A cysteine, set in a loop just ahead of a proline and a phenylalanine, marks the binding site on the DUF1415 domain-containing protein from Thiofilum, the target of a 66-residue minibinder. Every structure and binding effect here is a model's prediction, and none is an experimental finding.

Target sequence: MSEQENEHAAVLQATRCWVEQWVVKENLCPFAGKPVRENRVLYQVSHAQRPKQLLSDLTQALEHLAHTPVQELETTLLIHPNVLQDFGVYNAFLDQVDDLLLELDLEGEIQVASFHPHYQFADTDYDDVENFTNRSPYPMLHLIREASIEQAIDYHPNIDAIPIRNIEHVRNLGIEHMRTLLAQCKRD

Starting binder: MDAKEFLRQFMRNGPEGVEFESPEDAREFFASHGSTLDLDEDPEVIRARIKELAREVADRLLASLF

Structure prediction before any mutation:
């Protein structure tokens, strides 16, 4: 296999591990389990090395999600290991993501959420363990159908409580545990 | 404002379109989610900060759901 094919496979394997072993197994995301079990999550790697290339790949991923039935594809993780590795630059890029959604007439249809290896919430220290709720093995954009979010909002009596529970869970596990989990996924 | 109303407004109108009854209500909402909103800044700075904080609250909620 070529070096690029080996990197592509490694990125996919690490991301699947993280979703399955952290997100689903620890029940941090109550609505993630079924799409994962039913193979309705698309793990897609972008080989973009510049932001314009990533916007092109994002356009294709957004149009694919928008034109595929939810019974076949619930959500997409667009993983971009070779661009926007600095979290500040990644975060600033989200304005261009908003502009793209408007251009494609997808406002009201698809939301784009953030995961990044160096994710840092405002008013936190980099090593605050709560940042790990959004730290992923590689930078990525999570494409979510707004209809799926509305269903979650409609069926859960108290969505406020879930982030609080998850933060307490991460604090109980501790930062070294979280670092180990991410490192193990990148070796497997 | 609660998290369900916030998410619905965020989805409908984007991060800049979440409407609070007052600047103080916005500060209270973001403080309940762990963030500080300084109302003594220029309006342009406050607006940019609200956009950033709205994205972060949405990220926390969405990561907790999906």
């Amino acid at each position: 296999m070529s070096e690029q094919e080996n990197e592509h496979a490694a990125v996919l394997q690490a991301t699947r591990c993280w979703v399955e072993q952290w997100v689903v197994k620890e029940n941090l995301c109550p609505f993630a389990g079924k799409p994962v079990r039913e193979n309705r999550v698309l793990y897609q790697v972008s080989h973009a090395q510049r932001p314009k290339q990533l916007l092109s790949d994002l356009t294709q991923a957004l149009e694919h999600l928008a034109h595929t039935p939810v019974q076949e594809l619930e959500t997409t993780l667009l993983i971009h290991p070779n661009v926007l590795q600095d979290f500040g630059v990644y975060n600033a890029f989200l304005d261009q993501v908003d502009d793209l959604l408007l251009e494609l007439d997808l406002e009201g249809e698809i939301q784009v959420a953030s995961f990044h290896p160096h994710y840092q919430f405002a008013d936190t220290d980099y090593d605050d363990v709560e940042n790990f709720t959004n730290r992923s093995p590689y930078p990525m954009l999570h494409l979510i159908r707004e209809a799926s979010i509305e269903q979650a909002i409609d069926y859960h009596p108290n969505i406020d409580a879930i982030p609080i529970r998850n933060i307490e869970h991460v604090r109980n596990l501790g930062i070294e545990h979280m670092r180990t989990l991410l490192a193990q996924c990148k070796r497997d | 404002m609660d998290a369900k109303e916030f998410l619905r407004q965020f989805m409908r109108n984007g991060p800049e379109g979440v409407e609070f009854e007052s600047p103080e209500d916005a500060r209270e909402f973001f403080a309940s989610h762990g963030s500080t909103l300084d109302l003594d800044e220029d309006p342009e700075v406050i607006r940019a900060r609200i956009k950033e904080l709205a994205r972060e609250v949405a990220d926390r909620l969405l990561a907790s759901l999906f």

Each variant mutates the current lead, initially the starting binder, and is compared with it. Mutations carry forward only when a variant becomes the lead.

What does R8→I do in the binder's first helix?

Result: Predicted affinity is essentially unchanged. Arginine forms salt bridges with target E150 and D154 and rests against I153, while isoleucine makes no lasting contact. Those bridges appear dispensable.

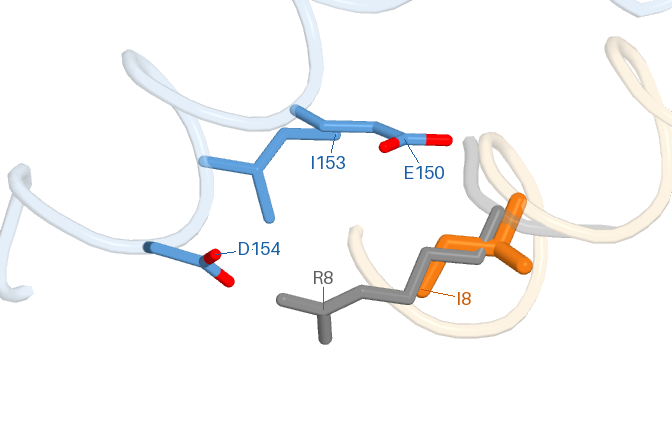
R8→I beside target E150, I153 and D154, with the old side chain gray, the new one orange and target residues blue. Only one of the repeated predictions is pictured each time, with dashes for its possible hydrogen bonds; some don't hold up in repeat predictions, and the text doesn't count them.

How do A3→K and L7→N, in the first helix, fare together with L65→Y near the C-terminus?

Result: The modelled interface deteriorates sharply. K3 trades target I159 and D160 for E150, I153 and a salt bridge to D154. N7 leaves target I153 to hydrogen-bond with E146, and Y65 adds target I149, A152 and I153 to leucine's contacts. The binder shifts, and its K4 loses its backbone hydrogen bonds to the target. No single mutation can be blamed.

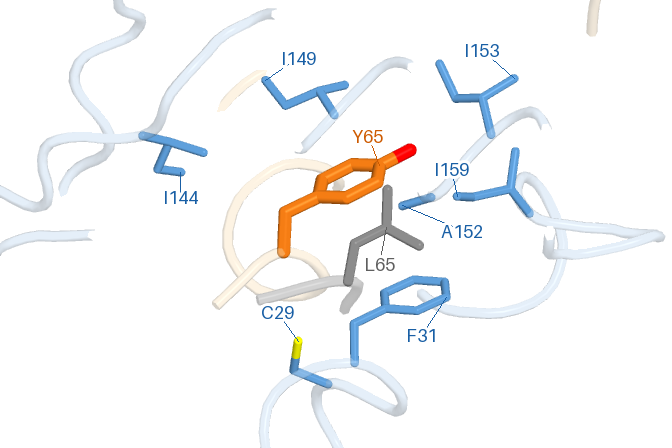
L65→Y with target F31, I149, A152, I153 and I159.

What follows from F66→Y at the binder's C-terminus?

Result: Predicted affinity decreases. Phenylalanine lies against target F31, I144, S148, I149 and A152. Tyrosine gives up the last two, meets H142 and hydrogen-bonds to E74. Accommodating the hydroxyl may draw the ring away from useful nonpolar contacts.

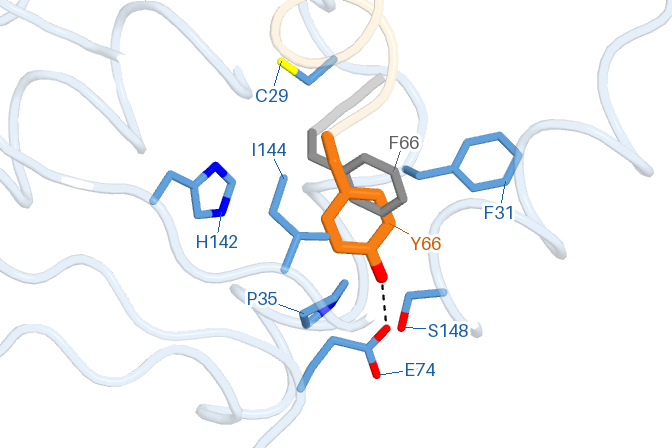
F66→Y with target F31, E74, H142, I144 and S148.

What happens when R8→E reverses a binder charge?

Result: The variant is level with the current lead by the score. Glutamate has no stable partner in place of target E150 and D154, and binder K4 loses its backbone hydrogen bonds to the target. Even like charge is tolerated here, perhaps because it can face solvent.

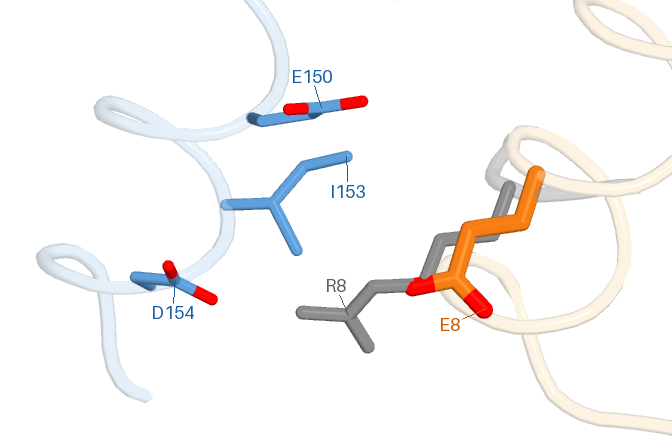
R8→E with target E150, I153 and D154.

How does D59→Q affect the binder's third helix?

Result: The modelled interface holds steady. Aspartate hydrogen-bonds to target Y119 and the backbone of S114. Glutamine exchanges the Y119 bond for one to the S114 side chain, suggesting that the negative charge is optional.

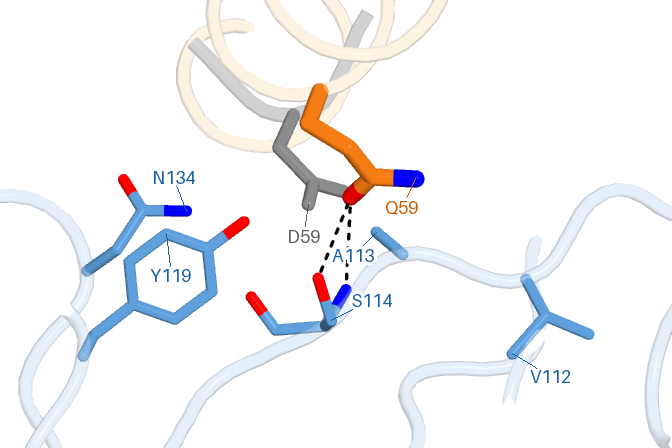
D59→Q with target S114, Y119 and N134.

What does F66→W do at the end of the binder?

Result: Predicted affinity increases greatly, and this variant becomes the current lead. Tryptophan keeps target I144 but leaves phenylalanine's other partners for V19, V23, C29, A32, T75 and H142. Its larger double ring probably fills a mostly nonpolar pocket that neither phenylalanine nor tyrosine occupies fully.

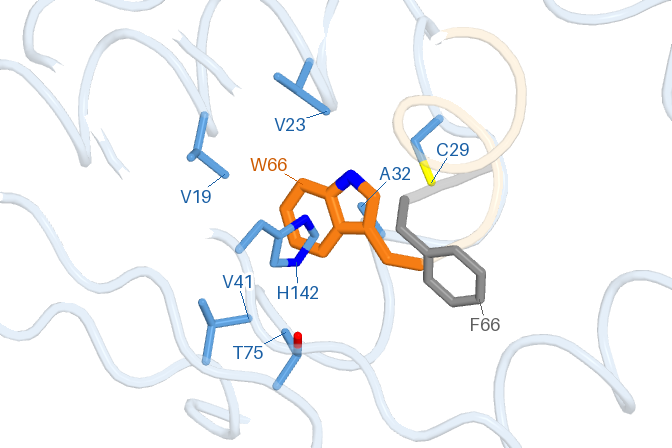
F66→W with target V19, V23, C29, A32, T75 and H142.

How does L62→M fare in the third helix?

Result: Predicted affinity hardly moves. Methionine retains leucine's contacts with target A113, I144 and I149 and adds Q111. Either hydrophobic side chain seems to cover this patch adequately.

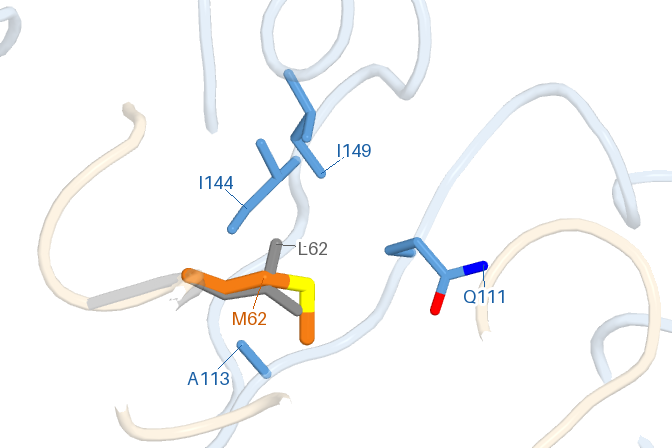
L62→M with target Q111, A113, I144 and I149.

What comes of S64→G at the end of that helix?

Result: The variant is superior by the score and takes over as the current lead. Serine hydrogen-bonds to target N166 and the backbone of L28, whereas glycine only brushes L28 through F31 and I162. The contacts do not explain the gain, though glycine's small size or flexibility may help the binder's tail settle.

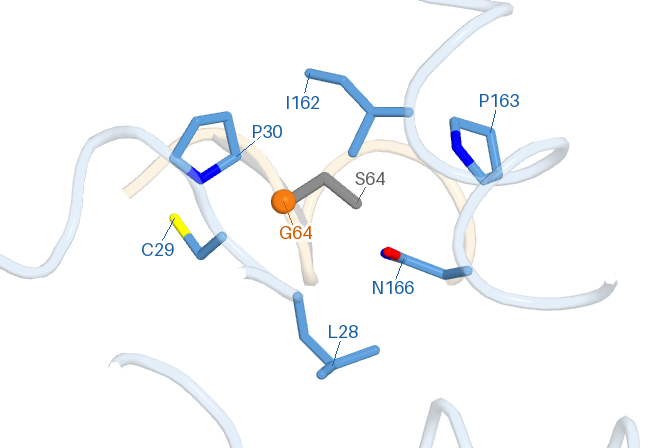
S64→G with target L28, C29, P30, I162 and N166.

What is the effect of E56→V, midway along the third helix?

Result: The modelled interface deteriorates. Glutamate lies along target F121 and A122 and hydrogen-bonds to the A122 backbone. Valine keeps only F121, and binder D59 loses its hold on target S114. A short, branched, nonpolar side chain probably cannot satisfy this loop's backbone.

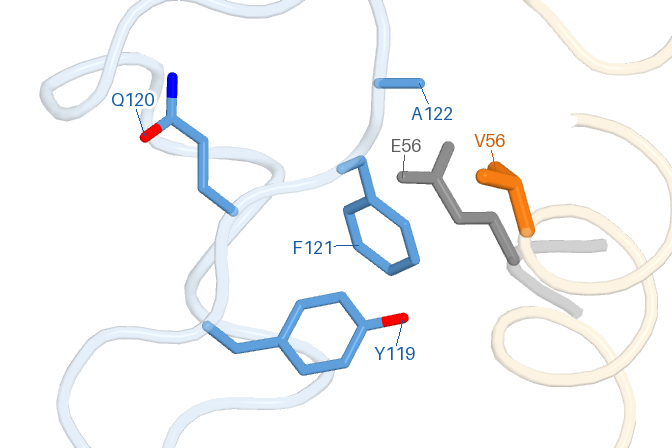
E56→V with target F121 and A122.

What about H33→Y in the second helix, S35→A in the following loop and E56→Q together?

Result: Predicted affinity increases, and all three mutations enter the current lead. Y33 loses histidine's hydrogen bond to target D160, and A35, like serine, only grazes D123. Q56 keeps glutamate's contacts and adds a hydrogen bond to the target's Q120 backbone, while binder T36 gains one to D123. Glutamine's amide, which both donates and accepts hydrogen bonds, plausibly suits this loop, but its contribution is not isolated.

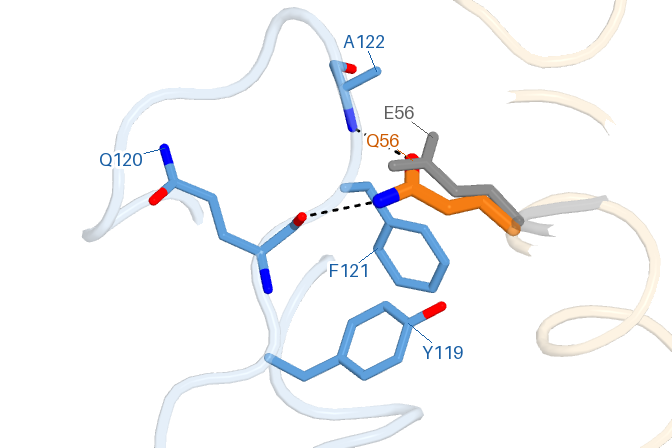
E56→Q with target Q120, F121 and A122.

What does A35→H do in the binder's loop?

Result: Predicted affinity stays about the same. Where alanine skims target D123, histidine leans on A122 and bonds to its backbone. Binder T36 loses a hydrogen bond to D123, so the changes may cancel.

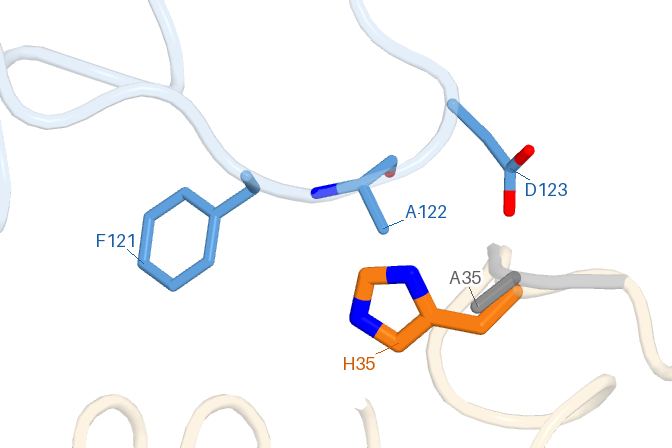
A35→H with target F121, A122 and D123.

How does R55→Y fare in the third helix?

Result: The modelled interface neither improves nor deteriorates appreciably. Arginine's salt bridges to target D95 and D98 give way to packing and a hydrogen bond at D98, while contact with L94 persists. Positive charge appears unnecessary here.

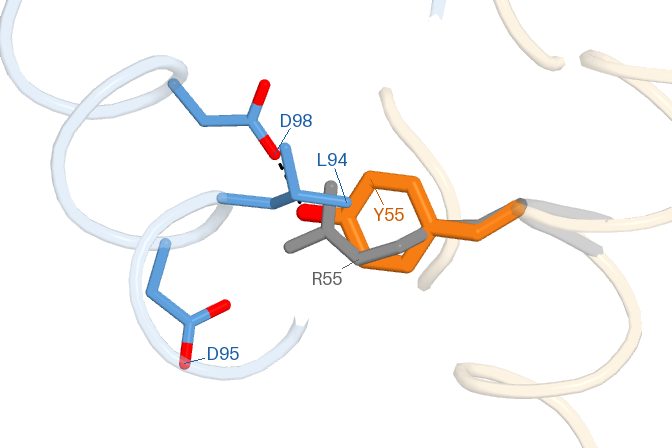
R55→Y with target L94, D95 and D98.

What happens with R8→K in the first helix?

Result: By the score, the variant roughly ties the current lead. Lysine preserves the charge but not the salt bridges to target E150 and D154. As with isoleucine and glutamate, their loss seems to matter little.

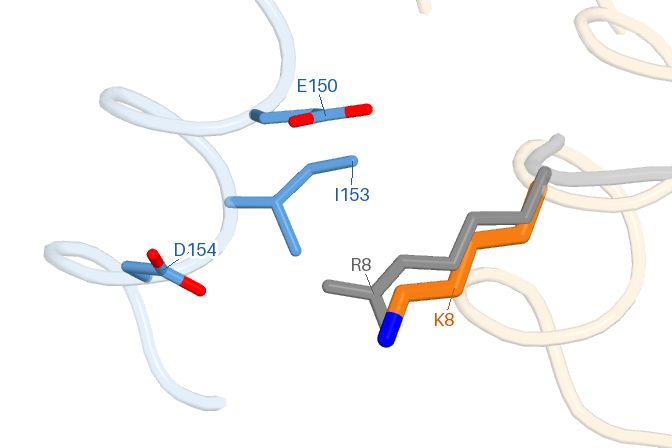
R8→K with target E150, I153 and D154.

What follows from F10→M, a little further along that helix?

Result: Predicted affinity is little changed. Phenylalanine rests on target Q111, which methionine scarcely reaches, so that contact probably contributes little.

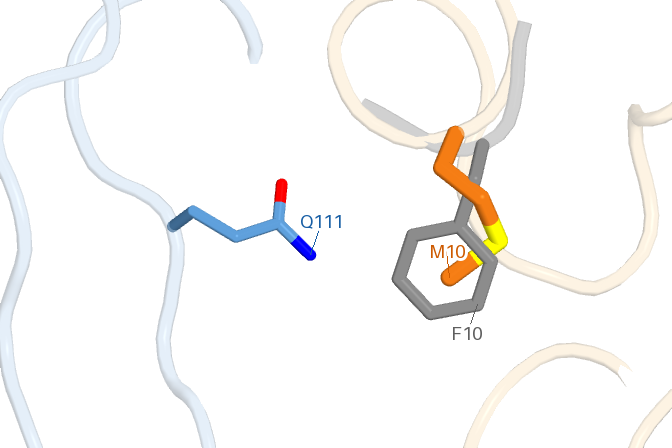
F10→M with target Q111.

How do A35→F in the loop and D59→S and R60→Q in the third helix act together?

Result: The variant is inferior by the score. F35 gains packing against target F121 and A122. S59 still hydrogen-bonds to target S114 and Y119 but loses aspartate's packing and its bond to the S114 backbone. Q60 keeps target F121 without the salt bridge to E130. Binder T36 and Q56 also lose hydrogen bonds, and the cost cannot be assigned to one mutation.

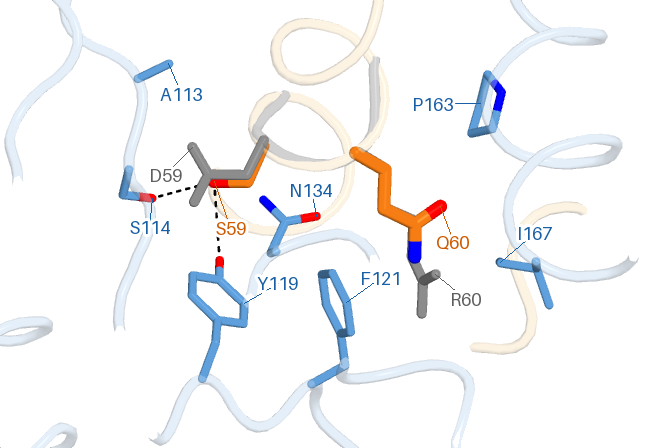
D59→S and R60→Q with target S114, Y119, F121 and N134.

What do E52→R and R60→Q in the third helix do alongside W66→L?

Result: Predicted affinity decreases steeply. R52 settles against target A122, which glutamate only grazes, and Q60 again lacks the bridge to target E130. Of tryptophan's partners on the target, L66 retains only H142. Emptying the pocket is the likeliest cause, given the effect of F66→W alone, though the other mutations may contribute.

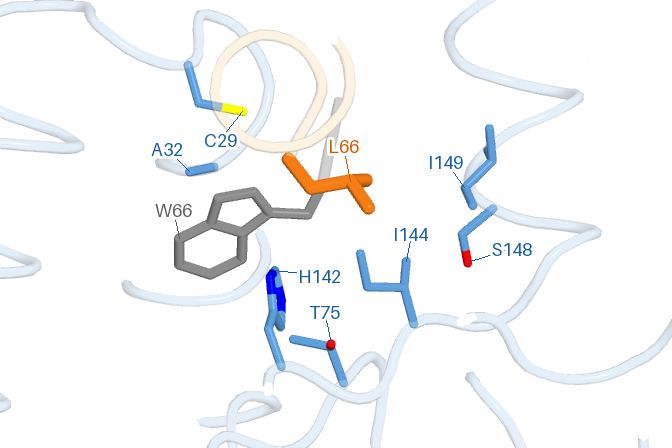
W66→L with target C29, A32, T75, H142 and I144.

What does A3→N do near the binder's N-terminus?

Result: The modelled interface is about as good as before. Alanine touches target I159 and D160, while asparagine drops I159 and hydrogen-bonds to D160, apparently an even exchange.

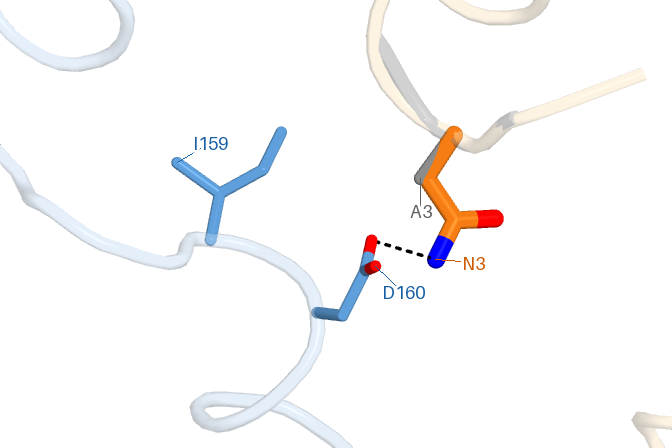
A3→N with target I159 and D160.

The best design overall carries H33→Y, S35→A, E56→Q, S64→G and F66→W. It is far superior to the starting binder by the score, and its interface is predicted with confidence.

Final binder: MDAKEFLRQFMRNGPEGVEFESPEDAREFFASYGATLDLDEDPEVIRARIKELARQVADRLLAGLW

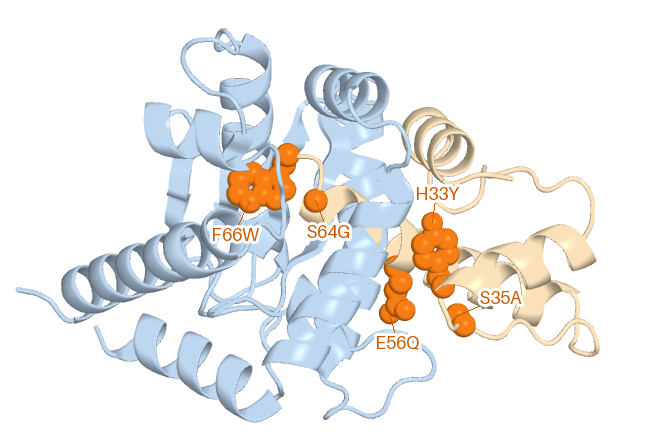
The whole final complex, with the target pale blue, the binder pale orange and side chains that differ from the start as orange spheres.

Above all, the predictions favor tryptophan at binder position 66, in the pocket lined by target V19, V23, C29, A32, V41, T75, H142 and I144. Nearby they favor glycine over serine at 64 and accept leucine or methionine at 62. At 56 they favor a long polar side chain, glutamine or glutamate, that can bond to the target's backbone around A122. Position 59 accepts aspartate or glutamine facing target S114, while 3, 8, 10, 35 and 55 tolerate the single substitutions tried.

The predictions disfavor tyrosine at binder position 66 and valine at 56. Leucine at 66, glutamine at 60 and the set that shifts the binder (A3→K, L7→N and L65→Y) also warrant caution, although they are tested only in combinations. Filling the target's hydrophobic pocket counts for much more in the models than keeping the salt bridges from binder positions 8 and 55.